The target was the Veg protein from Clostridia.

Target sequence: MATENTLLRIRKSIEPYVGQKVRVRANRGRKKTFEKEGILEKVYPSIFVIRVEESPDFVRRISYSYSDILTETVQLTLCQKEKSGSK

Starting nanobody, numbered sequentially along the chain: QVQLQESGGGLVQPGGSLRLSCAASGFTFDDYNMYWVRQAPEKGLEWVSTIRPFAGITYYKDSVKGRFTVSRDNAKNTLYLQMNSLKPEDAAQYYCAKGYGYLFDRDPSTLSRGQGTQVTVSS

Backbone model:
């Protein structure tokens, strides 16, 4: 089981990237994998929040715990700038 | 400043073994995903393995599963790759690379890496 120190280290690891675009993959089994891009909006002591724009008029906020990262239930990937076209 | 120094490469016969090391400094090693990547002369940079900072969670490229073992010693700030049953196609310059803490990178080849260590497999 994760210690409280371990979860704090996970929070500290992702906190510098607040405001950045990330891809969230939440794996509950092959048939129930959630995968969306969003903004790492805020970190709290026990949870963090991803803001996902589903459409221009609809924004959804999803929270996860740091233990979700530790157990690989949730994986965050830092999105890199995509290049426009191959030229 | 992040510094990564790979060592342990060499010449080995097919089926042989090598153990690579990567000494890390300039960052809190315990807080970062670490990666092994490799580059053969005729290929681009290729991901080999990933290891989480703790919990012993590891990931491998399919072609090396069962033959390679990644490990880390956080007390010594050192990353290891044990390579067994080496094949000619494993010959490459091997690099260790530092991740973004617990964030995965979609393309580990963009990470900071050391100068690498050469692995040559030939009879």
């Amino acid at each position: 089981m994760a210690t409280e120190n371990t979860l704090l280290r996970i929070r500290k690891s992702i906190e510098p990237y607040v405001g950045q675009k990330v891809r969230v993959r939440a794996n509950r089994g092959r048939k129930k994998t959630f995968e969306k891009e969003g903004i790492l909006e805020k970190v709290y002591p026990s949870i963090f929040v991803i803001r996902v724009e589903e459409s221009p008029d609809f924004v959804r906020r999803i929270s996860y715990s740091y233990s979700d990262i530790l157990t690989e239930t949730v994986q965050l990937t830092l999105c890199q700038k995509e290049k426009s076209g191959s030229k | 400043q992040v510094q990564l120094q790979e060592s342990g490469g060499g010449l080995v016969q097919p089926g042989g073994s090598l153990r690579l090391s990567c000494a890390a400094s300039g960052f809190t090693f315990d807080d970062y995903n670490m990666y092994w990547v490799r580059q053969a002369p005729e290929k681009g940079l290729e991901w080999v393995s990933t290891i989480r900072p703790f919990a012993g969670i590891t990931y491998y490229k399919d072609s090396v599963k069962g033959r390679f073992t990644v490990s880390r010693d956080n007390a010594k700030n050192t990353l290891y790759l044990q390579m067994n049953s080496l094949k000619p196609e494993d010959a490459a310059q091997y690099y260790c690379a530092k991740g973004y803490g617990y964030l995965f990178d979609r393309d580990p080849s963009t990470l900071s890496r050391g100068q690498g260590t050469q692995v040559t497999v030939s009879s």

All structures and binding effects described here came from computation, and none was measured.

Round 1 changed G to R at position 101, in the binder's CDR3. Binding-wise, the variant was predicted to be impaired. G101 had only grazed the target's S13, and with arginine there the binder could not be placed reliably on the target. Glycine needs little room and allows unusual backbone angles, and either property may have mattered. The starting design remained the parent, meaning the best design so far, on which the next change was made.

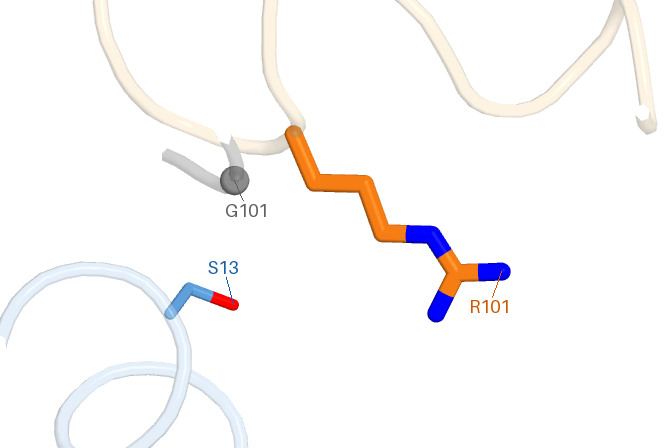
G to R at binder position 101 near target S13, with the old residue in gray, the new one in orange and the target's in blue. Here and below, any dashes link polar atoms that lie close in one sampled model; the text goes by what most predictions agree on, which may be fewer bonds.

Round 2 changed T to G at position 110, also in CDR3. The short version: likely little difference in predicted binding. T110 had no lasting contact with the target, and G110 merely brushed its K81. Elsewhere, binder R52 gained a hydrogen bond to the backbone of target I69 and packing against E72, while binder F54 lost its contact with target L70. These shifts may have offset one another, and the parent was kept.

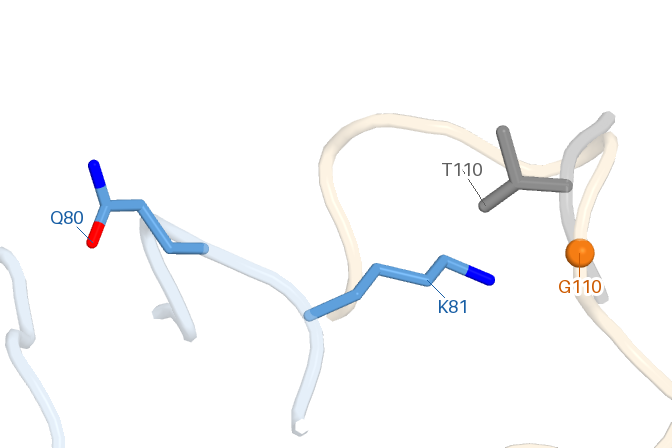
T to G at binder position 110, with target Q80 and K81.

In round 3, T to Y at position 110 appeared inconsequential for modelled binding. The tyrosine rested against the target's K83, whereas threonine had no steady partner. With neither glycine nor a large ring making much difference, this position seemed peripheral, and threonine stayed.

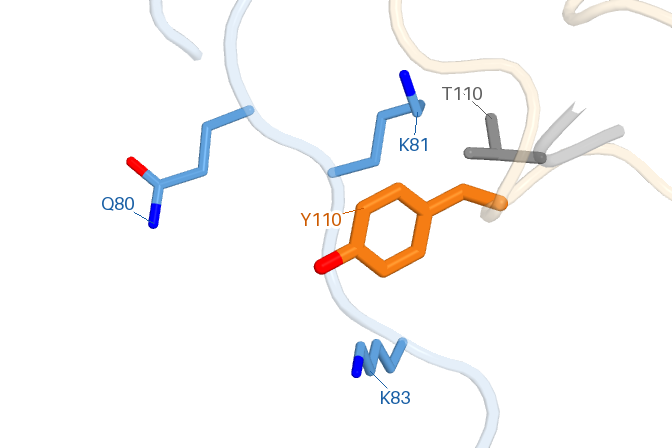
T to Y at binder position 110, with target Q80, K81 and K83.

Round 4, F to T at position 104 in CDR3, was classed as affinity-lowering in the predictions. F104 had lain against target Q75 and T77 while its backbone hydrogen-bonded to the backbones of L76 and L78, as neighboring β-strands do. The threonine variant gave no dependable model of the complex. Threonine can make the same backbone bonds, so the ring's packing probably helped hold the pairing in place. The change was dropped.

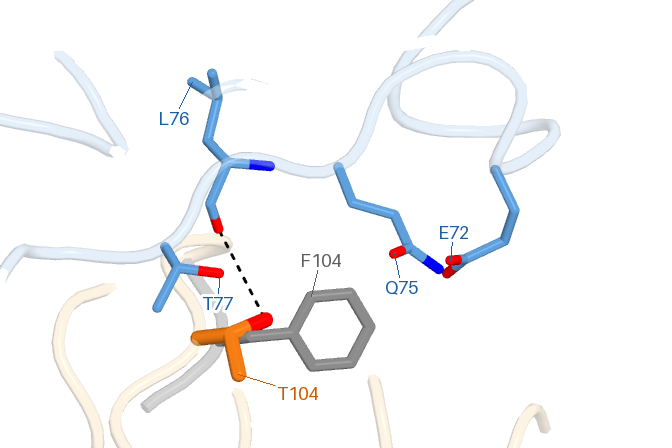
F to T at binder position 104, with target E72, Q75, L76 and T77.

For round 5, the calculations indicated that Y to K at position 102 disfavored complex formation. This CDR3 tyrosine had packed against I10 and S13 on a target helix, with a backbone hydrogen bond to S13. The lysine variant's position on the target was uncertain. A flexible, charged side chain was presumably a poor substitute for a ring lying on isoleucine, and the parent stood.

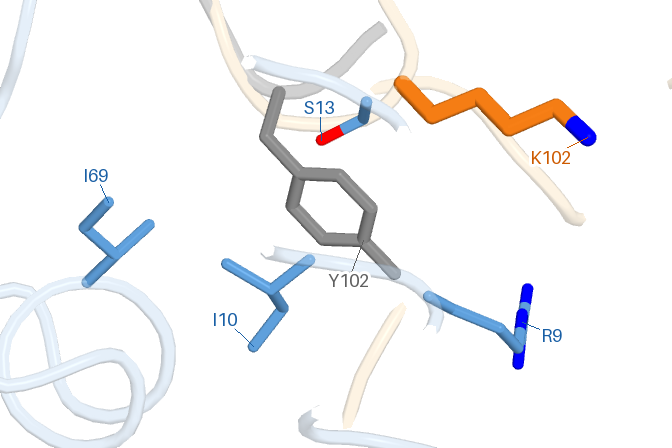
Y to K at binder position 102, with target R9, I10, S13 and I69.

Round 6 changed G to N at position 101, and predicted affinity went down. Glycine's light touch on target S13 gave way to a complex that could not be modelled with confidence. Asparagine is neutral and much smaller than arginine, so the shared problem was more likely the loss of glycine than charge or great bulk. G101 was retained.

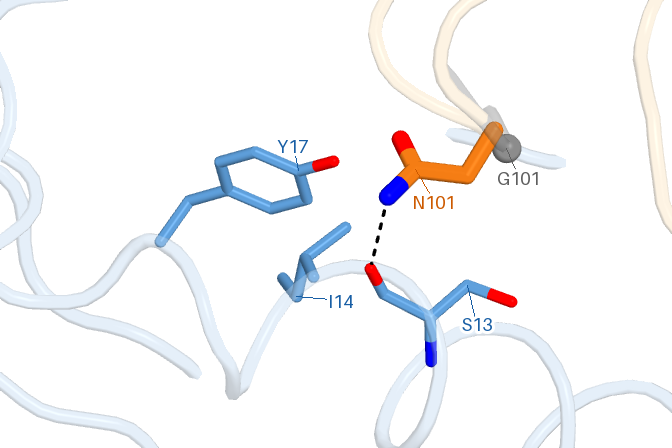
G to N at binder position 101, with target S13, I14 and Y17.

Round 7 changed L to E at position 103 in CDR3, and in terms of computed binding the variant was impaired. L103 had nestled against target I14, Y17 and L76, a hydrophobic patch where helix, loop and strand meet. No convincing bound arrangement emerged for glutamate. Burying a carboxylate without a partner is costly, which plausibly explained the result, and leucine stayed.

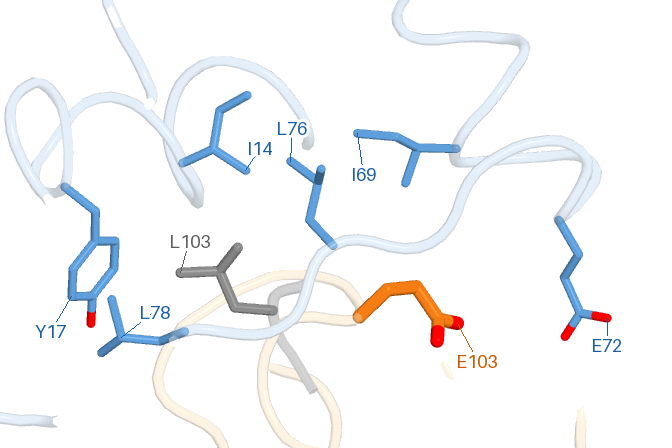
L to E at binder position 103, with target residues including I14, Y17, L76 and L78.

The short version for round 8, D to I at position 107 in CDR3: binding was expected to stay about the same. Neither residue held a steady contact with the target, which fitted the indifference to such different chemistry. The change was not carried forward.

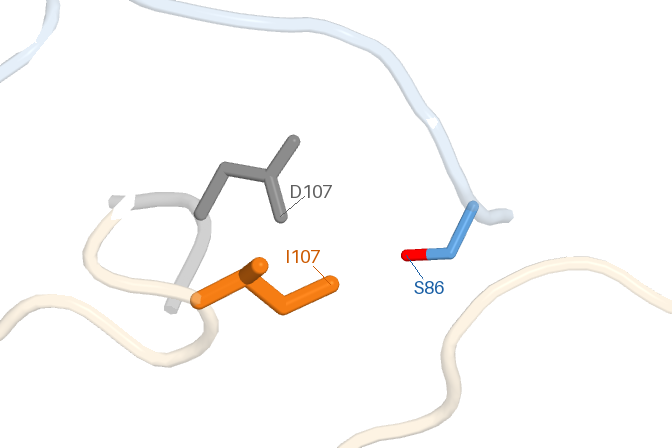
D to I at binder position 107, with target S86 and the old binder laid onto the new pose.

In round 9, R to H at position 52 in CDR2 appeared detrimental to predicted binding. R52 had formed a salt bridge with target E72, and the histidine variant had no well-defined placement. Histidine is shorter and mostly uncharged at neutral pH, so it probably could not replace that bridge. The parent kept its arginine.

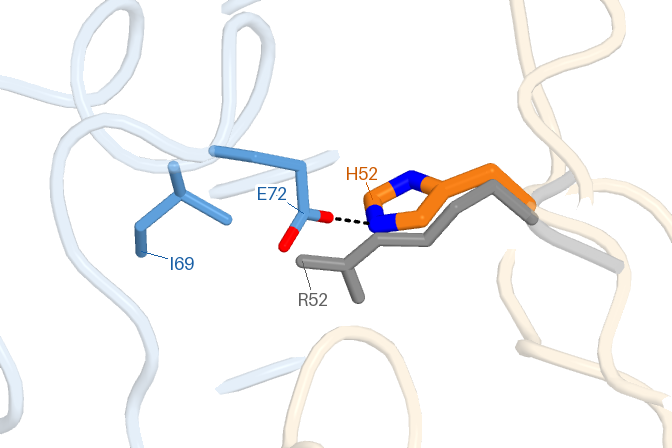
R to H at binder position 52, with target I69 and E72.

Round 10, R to E at position 106 in CDR3, was predicted to be strongly affinity-enhancing. R106 had made a salt bridge with target E37, but it also sat close to the target's positively charged R23. E106 instead formed a salt bridge with R23 and packed against target C79. Turning that repulsion into attraction apparently more than repaid the loss of the bridge to E37, a reminder to judge a charge against all its neighbors. This variant became the parent.

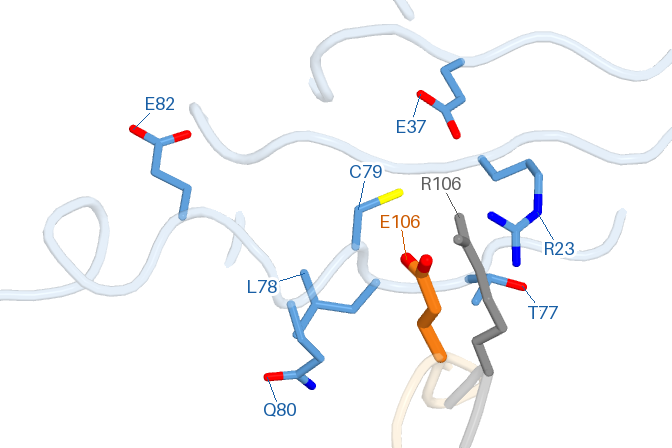
R to E at binder position 106, with target residues including R23, E37 and C79.

For round 11, the calculations indicated that L to Y at position 103 strongly disfavored complex formation relative to the new parent. Leucine had fitted against target I14, Y17 and L76, but with tyrosine no trustworthy complex was obtained. The longer, rigid side chain and its polar hydroxyl may both have been hard to accommodate. The change was rejected.

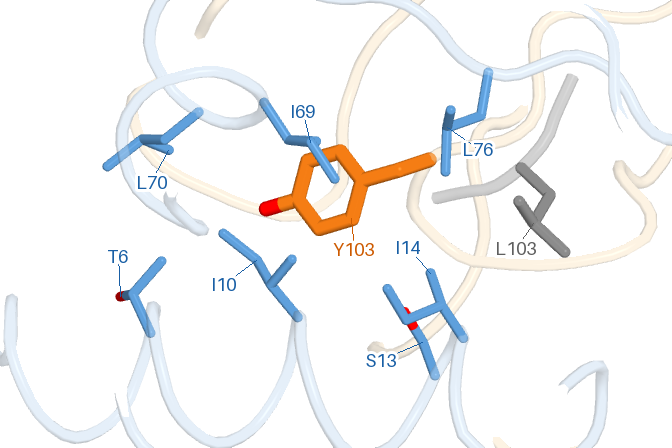
L to Y at binder position 103, with target residues including I10, I14, I69 and L76.

Round 12 changed D to P at position 105 in CDR3, and predicted affinity went up. Both residues only skimmed target T77 and L78, so direct contacts did not explain the gain. Nearby, binder E106 gained a hydrogen bond to the backbone of target Q80 but came close to the like charge of E37, and binder F104 lost packing against target L76. Proline may have steadied the loop, or removing the aspartate's charge may have helped. P105 joined E106 in the parent.

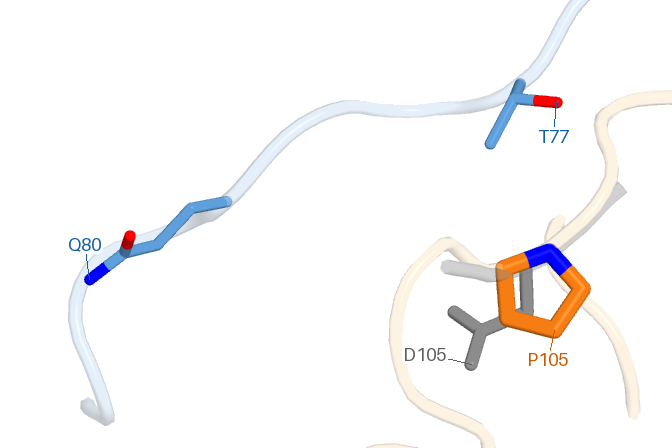
D to P at binder position 105, with target T77 and Q80.

Round 13 changed Y to K at position 100 in CDR3. Binding-wise, the variant was modelled as impaired. Tyrosine and lysine both packed against target Y17 and L78, so the identity of the partners did not account for the difference. A broad ring probably covered these largely nonpolar residues better than a thin, charged chain did. Y100 was kept.

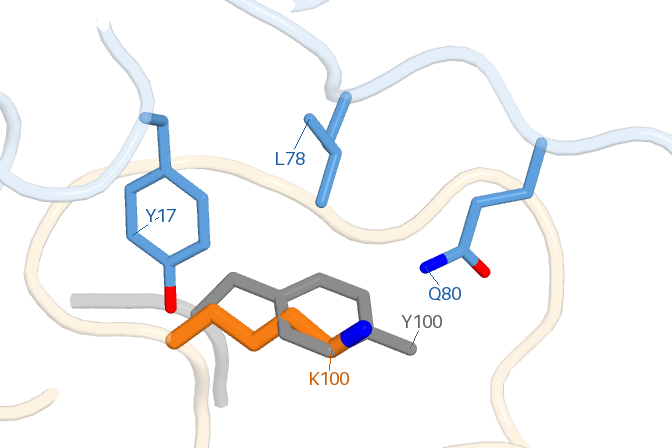
Y to K at binder position 100, with target Y17, L78 and Q80.

Round 14 changed D to P at position 31 in CDR1. In short, the prediction was better binding. D31 had formed a salt bridge with target R9, whereas P31 made only glancing contact with R9 and S13. These contacts did not explain the improvement. Exposed salt bridges often contribute little, and proline may have favored a useful loop shape. P31 was carried forward alongside P105 and E106.

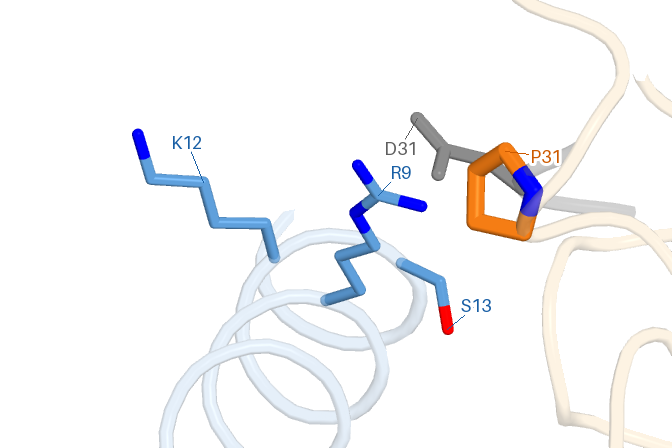
D to P at binder position 31, with target R9, K12 and S13.

In round 15, D to N at position 107 appeared detrimental to computed binding. Neither side chain engaged the target consistently, leaving the cause unclear. Loss of charge alone was a doubtful explanation, because isoleucine had been tolerated here, although on an earlier parent. The aspartate remained.

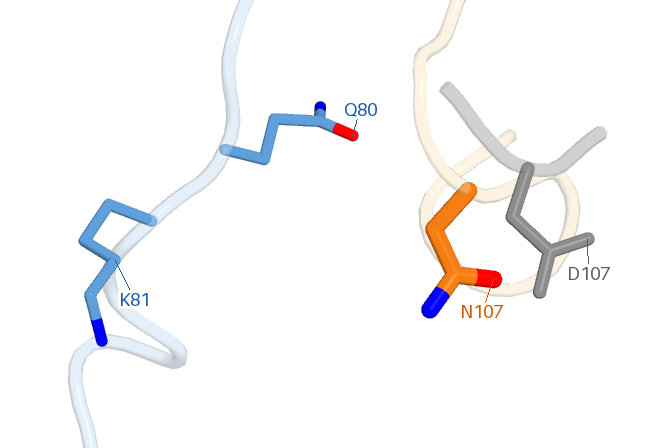
D to N at binder position 107, with target Q80 and K81.

Round 16, L to W at position 103, was classed as sharply affinity-lowering in the predictions. In this parent, leucine contacted target I14, Y17, L76 and L78, while the tryptophan variant could not be positioned with any certainty. Together with the glutamate and tyrosine results, this suggested that the site selected for size and shape as well as nonpolar character. Leucine was again retained.

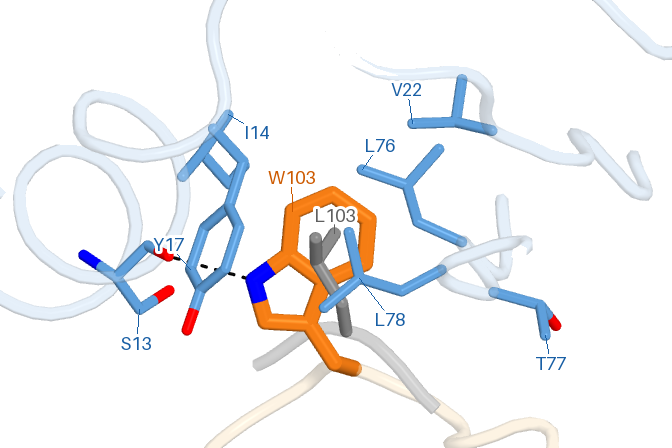
L to W at binder position 103, with target residues including I14, Y17, V22, L76 and L78.

For round 17, the calculations indicated that A to T at position 55 in CDR2 was roughly neutral toward complex formation. Alanine had no stable contact with the target, while threonine reached its L70. As at position 110, added packing brought no clear benefit, and the parent was left as it was.

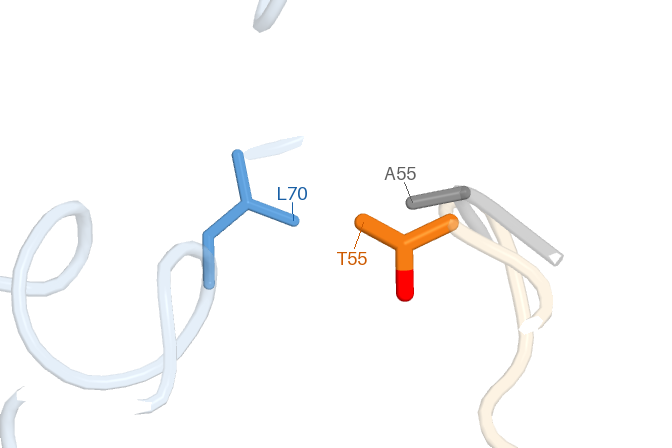
A to T at binder position 55, with target L70.

Round 18 changed Y to F at position 102, and predicted affinity fell. Phenylalanine preserved tyrosine's packing against target I10 and I69 and the backbone hydrogen bond to S13, and added contact with L70. Elsewhere, binder R52 gained packing against target E72, while binder Y59 lost its hydrogen bond to target Q75. No partner for the Y102 hydroxyl was evident, so its removal may have acted indirectly, by shifting how the binder sat. Tyrosine stayed.

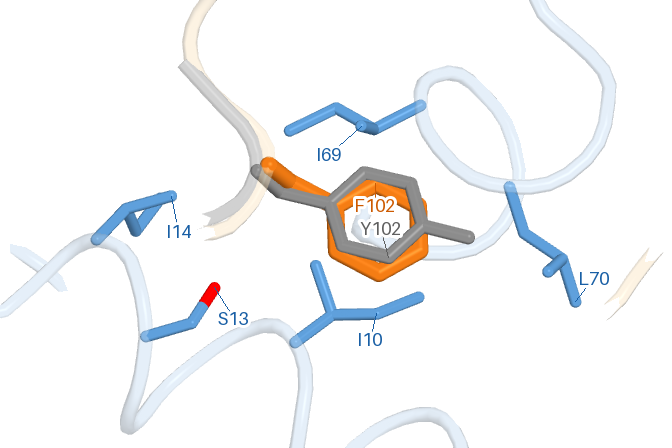
Y to F at binder position 102, with target I10, S13, I14, I69 and L70.

The best design of the series combined R to E at position 106, D to P at position 105 and D to P at position 31. Its predicted binding was far better than that of the starting design, and its interface was modelled with confidence.

Final sequence: QVQLQESGGGLVQPGGSLRLSCAASGFTFDPYNMYWVRQAPEKGLEWVSTIRPFAGITYYKDSVKGRFTVSRDNAKNTLYLQMNSLKPEDAAQYYCAKGYGYLFPEDPSTLSRGQGTQVTVSS

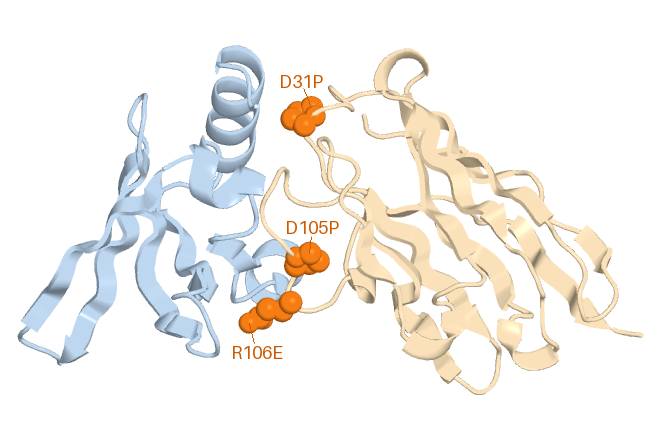
The whole final complex, with the target in pale blue, the binder in pale orange and the side chains that differ from the start as orange spheres.

Against this target, the predictions favored a binder whose CDR3 covered the nonpolar surface between helix and strand and paired with the strand's backbone. That meant a tyrosine at position 100 against target Y17 and L78, glycine at 101, and tyrosine at 102 against target I10 and I69, where even phenylalanine fell short. Position 103 was best served by leucine, a medium-sized aliphatic side chain, among target I14, Y17, L76 and L78. Phenylalanine at 104 covered target Q75 and T77 while its backbone bonded to L76 and L78.

Around that core, the predictions favored complementary charges: glutamate at binder position 106 facing target R23, and arginine at 52 facing target E72. Proline was preferred to aspartate at 31 and 105, possibly for reasons of loop shape. In the final model, binder D30 formed a salt bridge with target R9, binder F54 lay against target T6 and R9, and binder I57 and Y59 met target E72, though none of those binder positions was varied.

The predictions argued against replacing the glycine at 101, putting lysine at 100 or 102, placing an acid or a bulky ring at 103, giving up the ring at 104, using histidine at 52, or leaving a positive charge beside target R23. The changes tried at binder positions 55, 107 and 110 offered no predicted gain, even when they added a contact.